User: The target is a NUDIX domain-containing protein from Actinomycetes, possibly just one domain of it, and the binder is a nanobody.

Target: MRRRIVRIATPTYTLGSVVLVMDEDRTRLLMLRQPPGRRWSLPAGLLNRREQPVEGGRRELAEETGIEADLAELVPADPCAVVHTSGRWVDNVFRLVRDPATTEITVDGHEVWDAAWHPVDDLPEMTRATAKLLAHYGLGPLAAGDPATEPPAAA

Starting nanobody: QVQLVESGGGLVQAGDSLRLSCAASGLIFSIDDMGWFRQAPGREREFVASIDETRVTDYGTDSVKGRFAISRDNAKNTMYLQMNSLKPEDTAVYYCAATGSDPSFMGKTYWGQGTQVTVSS

Here is the predicted structure of the unmutated complex.
């Protein structure tokens, strides 16, 4: 009883996994599009009960794109996890290397409308959460470097 | 548990207007994208309009954009579709859909059960 009460009273986080699927030279990134919006996102999803983050990443990737990967192919990214600005969510982030020319992608047309490879220097319009995540990896419109994509300094 | 409930459908005559509403309840997260889809008998479900949390909108065709207007009330987690100058080809079941703002919920779209709109000549 006491241990369960303490767990309920302490802060908890929802856990998910995200997979950055890129070619070996990191010039292309696999992205998804899901209804109802037209903005792009990444292969991702919540962990099932008792599921390890790498297992969750493999499962969500297969479900959303049809890409089958061995657990050893899913390498922790750097940083390996990101706490989102809401403070209630943690994504464990993995990298997977695949060749766009030989990788078969299958979407169901209902949960995922589209999945496609995008040049990292010409990424499509993406959700705010996706843009913030990718910035930790030097990708997307919120990554440092280009003055046109940097937020203004705080006053 | 998240639920989306559509309302405002009905039988109208060509040229009439209708306003659809979609209210989200049971939320444990913020909603980023909301949208309307429709499905006529024997046809595939088609995109009508969407609106994001900053009220940026998108429309499926120019005909819809000129006659339909999507809006949302973020405080109420409710989205609206104003449908003007209705035509018989707008007859369909209209479904609302939404996705959450957190990255792990990006993999899940919530759907309503639909509301019938019938436009007679």
């Amino acid at each position: 009883m006491r241990r369960r009460i303490v767990r309920i009273a302490t802060p908890t986080y929802t856990l998910g996994s995200v997979v950055l699927v890129m070619d070996e030279d990191r010039t292309r990134l696999l992205m998804l599009r899901q209804p109802p919006g037209r903005r792009w996102s990444l292969p991702a999803g919540l962990l099932n009960r008792r599921e390890q983050p790498v297992e969750g990443g493999r499962r969500e990737l297969a479900e959303e794109t049809g890409i089958e990967a061995d657990l050893a192919e899913l390498v922790p990214a750097d940083p390996c996890a990101v706490v989102h600005t809401s403070g209630r969510w943690v994504d464990n982030v993995f990298r997977l290397v695949r060749d766009p020319a030989t990788t078969e992608i299958t979407v169901d047309g209902h949960e995922v409308w589209d999945a496609a490879w995008h040049p990292v220097d010409d990424l499509p319009e993406m959700t705010r959460a996706t843009a913030k995540l990718l910035a930790h990896y030097g990708l997307g419109p919120l990554a440092a470097g280009d003055p046109a994509t940097e937020p203004p300094a705080a006053a | 548990q998240v639920q989306l409930v559509e309302s405002g459908g009905g039988l109208v005559q060509a040229g009439d207007s209708l306003r659809l509403s979609c209210a989200a309840s049971g939320l444990i997260f913020s909603i980023d994208d909301m949208g309307w889809f429709r499905q006529a008998p024997g046809r595939e479900r088609e995109f009508v309009a969407s609106i994001d949390e900053t009220r940026v909108t998108d429309y499926g065709t120019d005909s819809v954009k000129g006659r339909f207007a999507i809006s949302r009330d973020n405080a109420k987690n409710t989205m609206y579709l104003q449908m003007n100058s209705l035509k018989p080809e707008d007859t369909a079941v209209y479904y609302c859909a939404a996705t959450g703002s957190d990255p792990s919920f990006m993999g899940k779209t919530y759907w309503g059960q639909g509301t019938q709109v019938t436009v007679s000549s």

Where is the site?

Advisor: Numbering each chain sequentially, the nanobody's CDR1 and CDR2 acids pair with target Arg38, Arg39 and Arg128. Its framework and CDR3 meet the target loop around Pro35 and Pro36, and CDR3 also reaches target Leu46, Trp89 and Asp91. All structures and binding effects here are computed, not measured in a laboratory.

User: Does binding survive the nanobody swaps Ala98Gln and Ser101Pro intact?

Advisor: No, predicted binding weakens sharply. Originally, Ala98 grazes target Pro36, and Ser101 grazes target Arg128 and Ala129. The mutant has no reliable pose. Added bulk or proline's rigidity may distort CDR3.

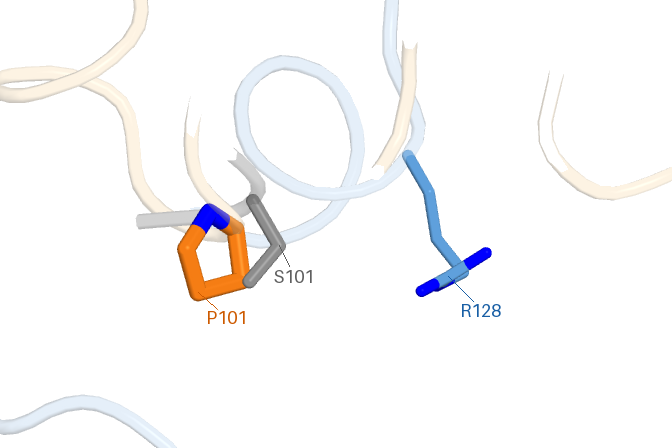
Ser101Pro beside target Arg128, with the old side chain gray, the new one orange and target residues blue. In every panel, a dashed line is a polar contact in that particular model; the discussion ignores those that don't recur across predictions.

User: Before I order Pro103Asp with Ser104Lys, does it hurt binding?

Advisor: No, it is predicted to be essentially neutral. Pro103's packing against target His84, Asp91 and Ala129 goes, as does Ser104's hydrogen bond to Asp91. Both replacements only skim target Trp89. The pose shifts, and binder Asp52 trades its salt bridge from target Arg39 to Arg38, which may partly compensate. The starting design remains the incumbent, the best so far.

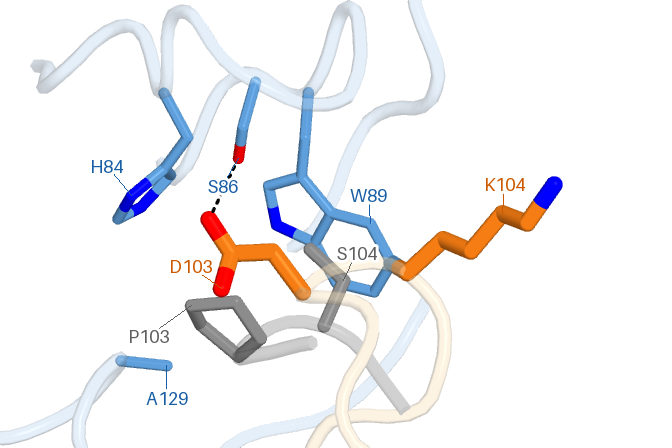
Ser104Lys and Pro103Asp near target His84, Ser86, Trp89 and Ala129, with the old binder laid onto the new pose.

User: Ala97Asp, Ser101Pro and Pro103Leu: good idea or bad?

Advisor: Bad idea; modelled binding drops steeply. Ala97 normally rests against target Pro36, and Pro103 against target His84, but this mutant cannot be placed with confidence. A charge beside Pro36 could be costly, and Ser101Pro again appears without being tested alone.

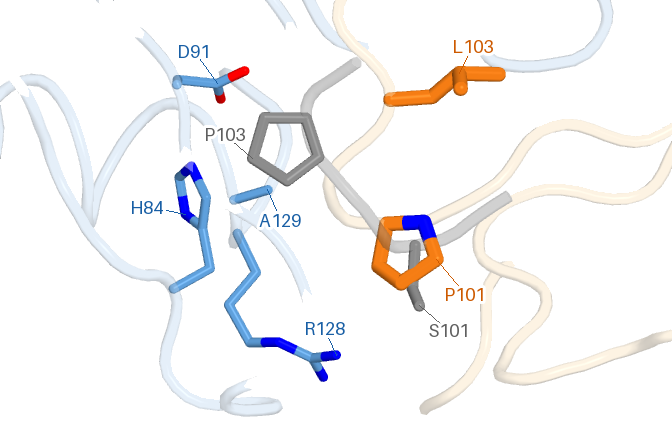
Pro103Leu and Ser101Pro laid onto the earlier pose, near target His84, Asp91, Arg128 and Ala129.

User: Classify Ser104Gly with Met106Ile: affinity-enhancing, reducing or neutral?

Advisor: Affinity-enhancing, by prediction. Gly104 gives up serine's packing and its hydrogen bond to target Asp91. Position 106 leaves target Gln34 and Ser41, and the isoleucine settles among target Leu42, Ala44, Ala129 and Leu133. Burying a branched hydrocarbon there plausibly outweighs the lost hydrogen bonds, perhaps helped by glycine's flexibility. This mutant becomes the incumbent.

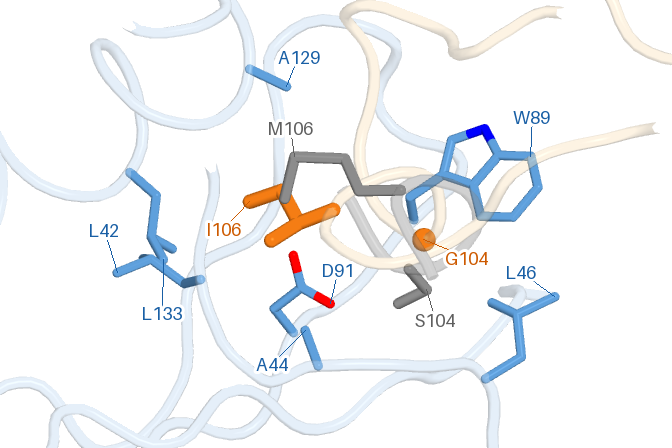
Met106Ile and Ser104Gly among target Leu42, Ala44, Leu46, Trp89, Asp91 and Leu133.

User: Would adding Glu53Asp, Asp102Tyr and Gly107Lys improve on the incumbent?

Advisor: No, it is a predicted setback. The shorter Asp53 loses glutamate's salt bridges to target Arg39 and Arg128, and Tyr102 loosens contact with target Trp89. Lys107 exchanges glycine's backbone hydrogen bond to target Gln34 for a bond to the target Leu42 backbone. The pose moves, also separating binder Asp32 from Arg128, so lost charge pairing may explain the decline.

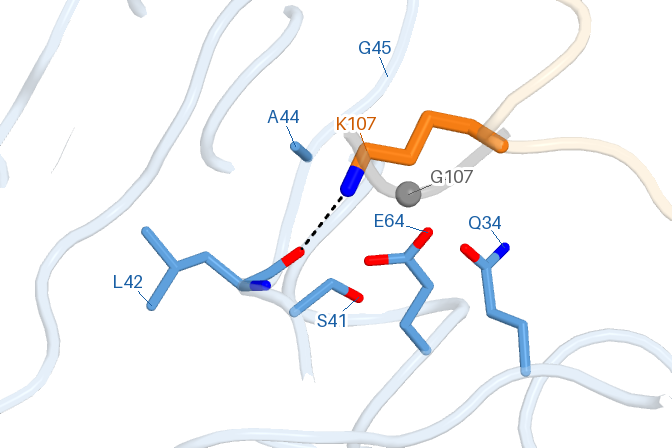
Gly107Lys near target Gln34, Ser41, Leu42 and Ala44.

User: What's the likely effect of Thr99Leu, Asp102Phe and Phe105Val?

Advisor: Likely a gain in computed binding. Leu99 lies against target Gln34, whereas threonine only brushed the neighboring prolines. Phe102 replaces an acid against target Trp89. Val105 leaves that tryptophan to nestle among target Val18, Leu42, Ala44 and Leu133, its backbone hydrogen-bonding to target Asp91. In the shifted pose, binder Ile106 moves to target Gly45 and Leu46. Better hydrophobic fit seems to outweigh losing the salt bridges to target Arg128. All three swaps join the incumbent.

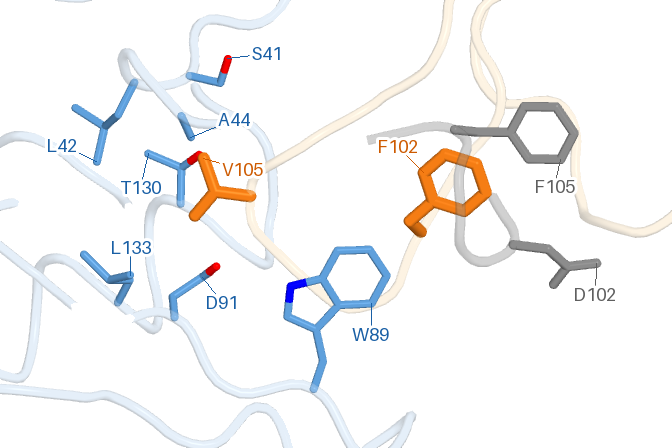
Phe105Val and Asp102Phe near target Leu42, Ala44, Trp89, Asp91 and Leu133, with the old binder laid onto the new pose.

User: Does binding survive Glu53Asp, Val56Ile and Ala98Pro?

Advisor: No, it is expected to weaken greatly. In the incumbent, Glu53 pairs with target Arg39, Val56 leans on target Arg38, and Ala98 grazes target Pro36. No dependable pose emerges for the mutant. The first two swaps are conservative, so I suspect proline disrupts the base of CDR3.

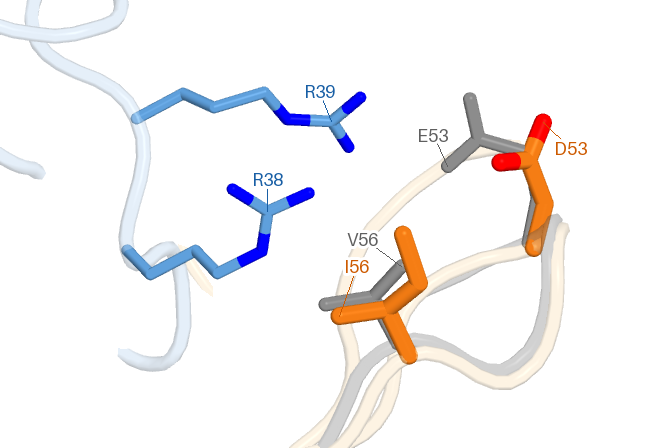
Glu53Asp and Val56Ile laid onto the earlier pose, beside target Arg38 and Arg39.

User: Would ordering Asp33Tyr, Phe102Met and Pro103Ile cost me binding?

Advisor: Yes, predicted binding suffers. Tyr33 spreads along the target from Pro36 to Arg39 but forfeits aspartate's salt bridge to Arg39. Met102 holds target Trp89 more loosely than phenylalanine, while Ile103 keeps Trp89 but loses target Gly87. Binder Val105 also loses its hydrogen bond to target Asp91, suggesting a less well seated CDR3.

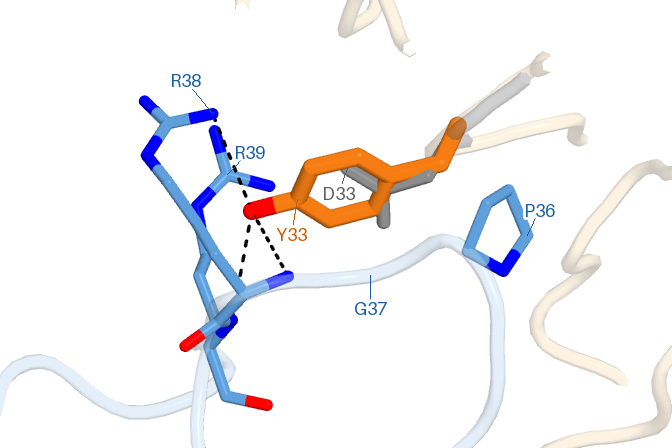
Asp33Tyr against target Pro36, Gly37, Arg38 and Arg39.

User: Is Val56Thr with Gly107Pro a good idea?

Advisor: No, modelled binding falls a long way. The more polar Thr56 loosens valine's contact with target Arg38. Pro107 loses the backbone hydrogen bond to target Gln34, possibly because proline has no amide hydrogen to donate. Binder Leu99 also slips off Gln34, and binder Asp52 loses its salt bridge to target Arg39.

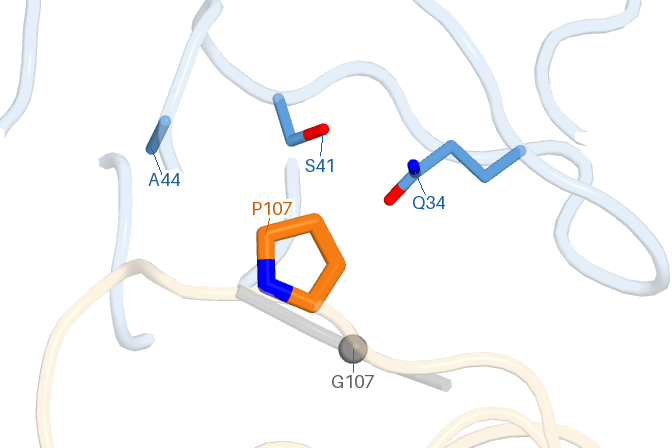
Gly107Pro near target Gln34, Ser41 and Ala44.

User: How would you classify Ser50Trp with Val56Tyr?

Advisor: Strongly affinity-reducing in the predictions. Trp50 presses against target Pro36, which serine scarcely reached, but Tyr56 abandons target Arg38 and finds no stable partner. Binder Asp52 also loses packing with target Arg39. Two large rings may be too much for this part of CDR2.

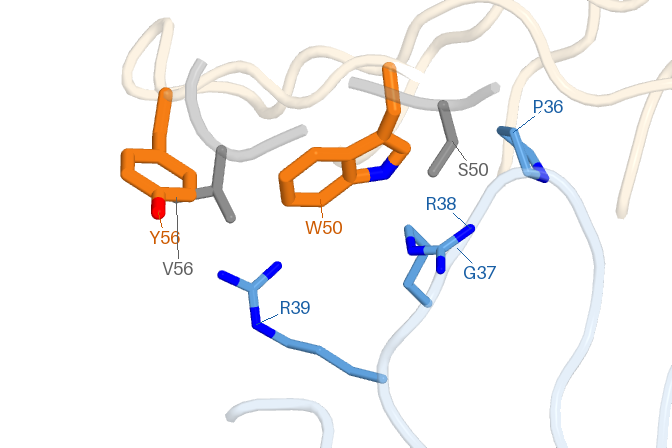
Ser50Trp and Val56Tyr beside target Pro36, Gly37, Arg38 and Arg39.

User: Would Ala98Ile with Thr109Phe improve our hit?

Advisor: No, it is a major predicted setback, with no trustworthy pose. Thr109 sits against target Pro35 and hydrogen-bonds to its backbone, which phenylalanine's side chain cannot do. Ala98 hardly meets target Pro36, so any harm from isoleucine might arise within the nanobody itself.

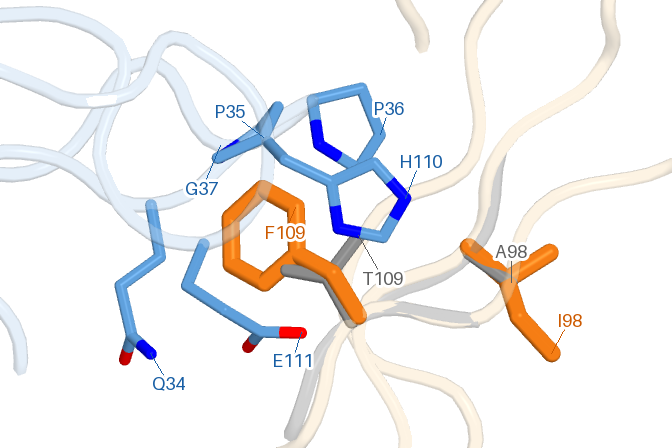
Thr109Phe and Ala98Ile laid onto the earlier pose, near target Pro35, Pro36, His110 and Glu111.

User: What should I expect from Val56Asp and Ala97Phe?

Advisor: Likely a large loss in computed binding. Despite its complementary charge, Asp56 fails to keep valine's contact with target Arg38. Phe97 still meets target Pro36, but its bulk may force the accompanying change of pose, which pulls binder Asp33 off Pro36 and binder Phe37 off target Trp113. A regained salt bridge to target Arg128 does not rescue it.

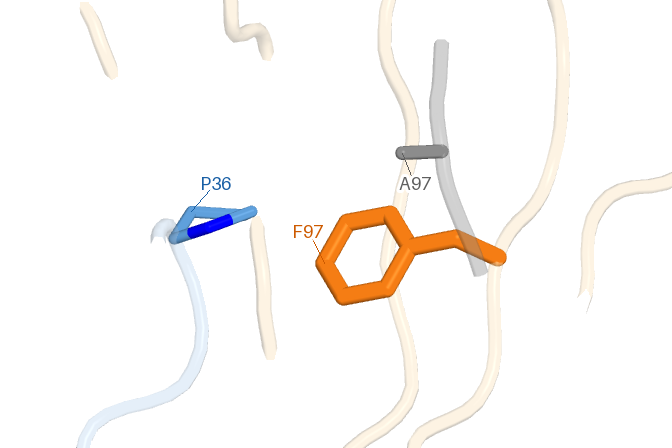
Ala97Phe beside target Pro36.

User: Does binding come through Ser50Val, Leu99His and Gly104Ala intact?

Advisor: No, it is predicted to be much weaker. Val50 gains contact with target Pro36, and position 99 moves there from target Gln34. Ala104 meets target Gly16 and Gly45, where glycine made only glancing contacts elsewhere. The pose shifts and binder Val105 loses target Val18 and Leu42, so the new contacts may come at the expense of better hydrophobic burial.

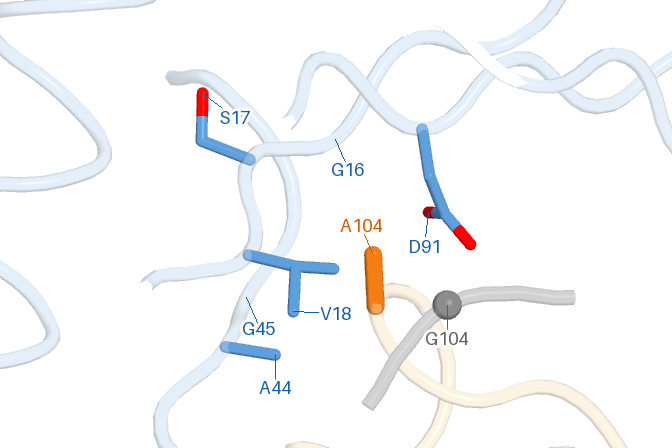
Gly104Ala near target Gly16, Val18, Gly45 and Asp91, with the old binder laid onto the new pose.

User: Before Gly35Lys with Leu99Asp goes on the order sheet, does it hurt?

Advisor: Yes, expected binding suffers badly, and the placement becomes uncertain. Gly35 lies at the edge of target Pro36, and Leu99 rests on target Gln34. Charged replacements may be hard to accommodate so close to this loop.

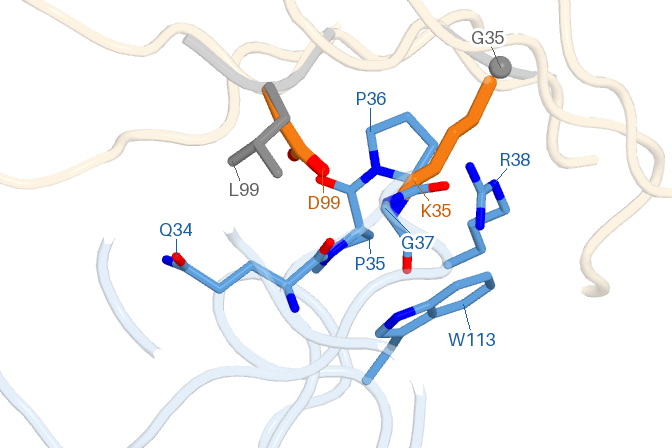
Leu99Asp and Gly35Lys laid onto the earlier pose, near target Gln34, Pro35, Pro36 and Trp113.

User: Asp33Ser with Glu53Asp: good or bad for binding?

Advisor: Good; predicted affinity rises. Ser33 keeps target Pro36 but gives up target Gly37 and the salt bridge to target Arg39. Binder Asp32 now pairs with Arg39 instead, and Asp53 preserves glutamate's bridge to it. Removing an acid may relieve crowding of like charges. Glu53Asp also appears in two weaker mutants, so its own effect is unclear. This is the new incumbent.

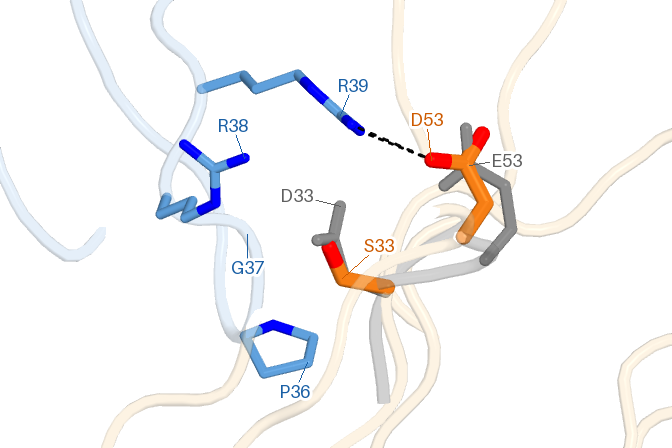
Asp33Ser and Glu53Asp beside target Pro36, Gly37, Arg38 and Arg39.

User: Which class fits Leu99Val, Phe102Asp and Gly104Asp?

Advisor: Markedly affinity-reducing, as modelled. Val99 leaves target Gln34 for Pro36, and Asp102 trades target Trp89 for a salt bridge with target Lys132. Asp104, like glycine, makes only faint contacts. The pose changes and binder Val105 loses target Val18, suggesting that the new charge pair cannot replace hydrophobic packing.

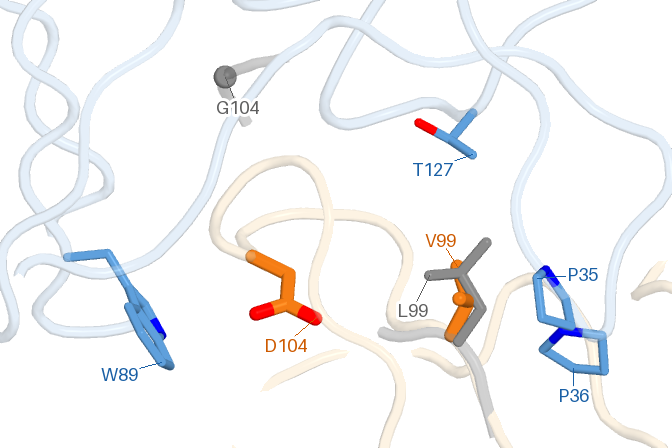
Leu99Val and Gly104Asp near target Pro35, Pro36, Trp89 and Thr127, with the old binder laid onto the new pose.

User: Which design is best overall?

Advisor: The one carrying Asp33Ser, Glu53Asp, Thr99Leu, Asp102Phe, Ser104Gly, Phe105Val and Met106Ile. It is predicted to bind far better than the start, with a confidently modelled interface.

Final nanobody: QVQLVESGGGLVQAGDSLRLSCAASGLIFSIDSMGWFRQAPGREREFVASIDDTRVTDYGTDSVKGRFAISRDNAKNTMYLQMNSLKPEDTAVYYCAALGSFPGVIGKTYWGQGTQVTVSS

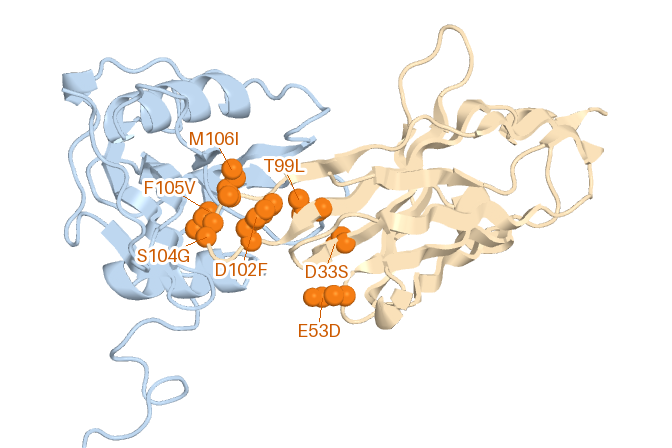
The final complex, with the target pale blue, the binder pale orange and side chains that differ from the start as orange spheres.

User: What does this target want from a binder?

Advisor: The predictions favor a hydrophobic CDR3 tip: binder Val105 among target Val18, Leu42, Ala44 and Leu133, and binder Phe102, Pro103 and Ile106 around target Trp89, with flexible Gly104 in the turn.

They favor acids at binder positions 32, 52 and 53 around target Arg39, a small serine at 33, and valine at 56 against target Arg38. Salt bridges to target Arg128 appear dispensable.

The target's Gln34 to Pro36 loop suits the binder's small Ala97, nonpolar Leu99, and hydrogen-bonding Gly107 and Thr109. Binder framework aromatics Phe37, Phe47 and Trp111 cover target Pro35, His110 and Trp113 between them.

Because the swaps come in groups, individual blame is uncertain. Still, the predictions favor avoiding bulk or charge at binder positions 35 and 97, larger residues at 50 and 98, prolines at 98, 101 and 107, and replacements for Val56 or Leu99.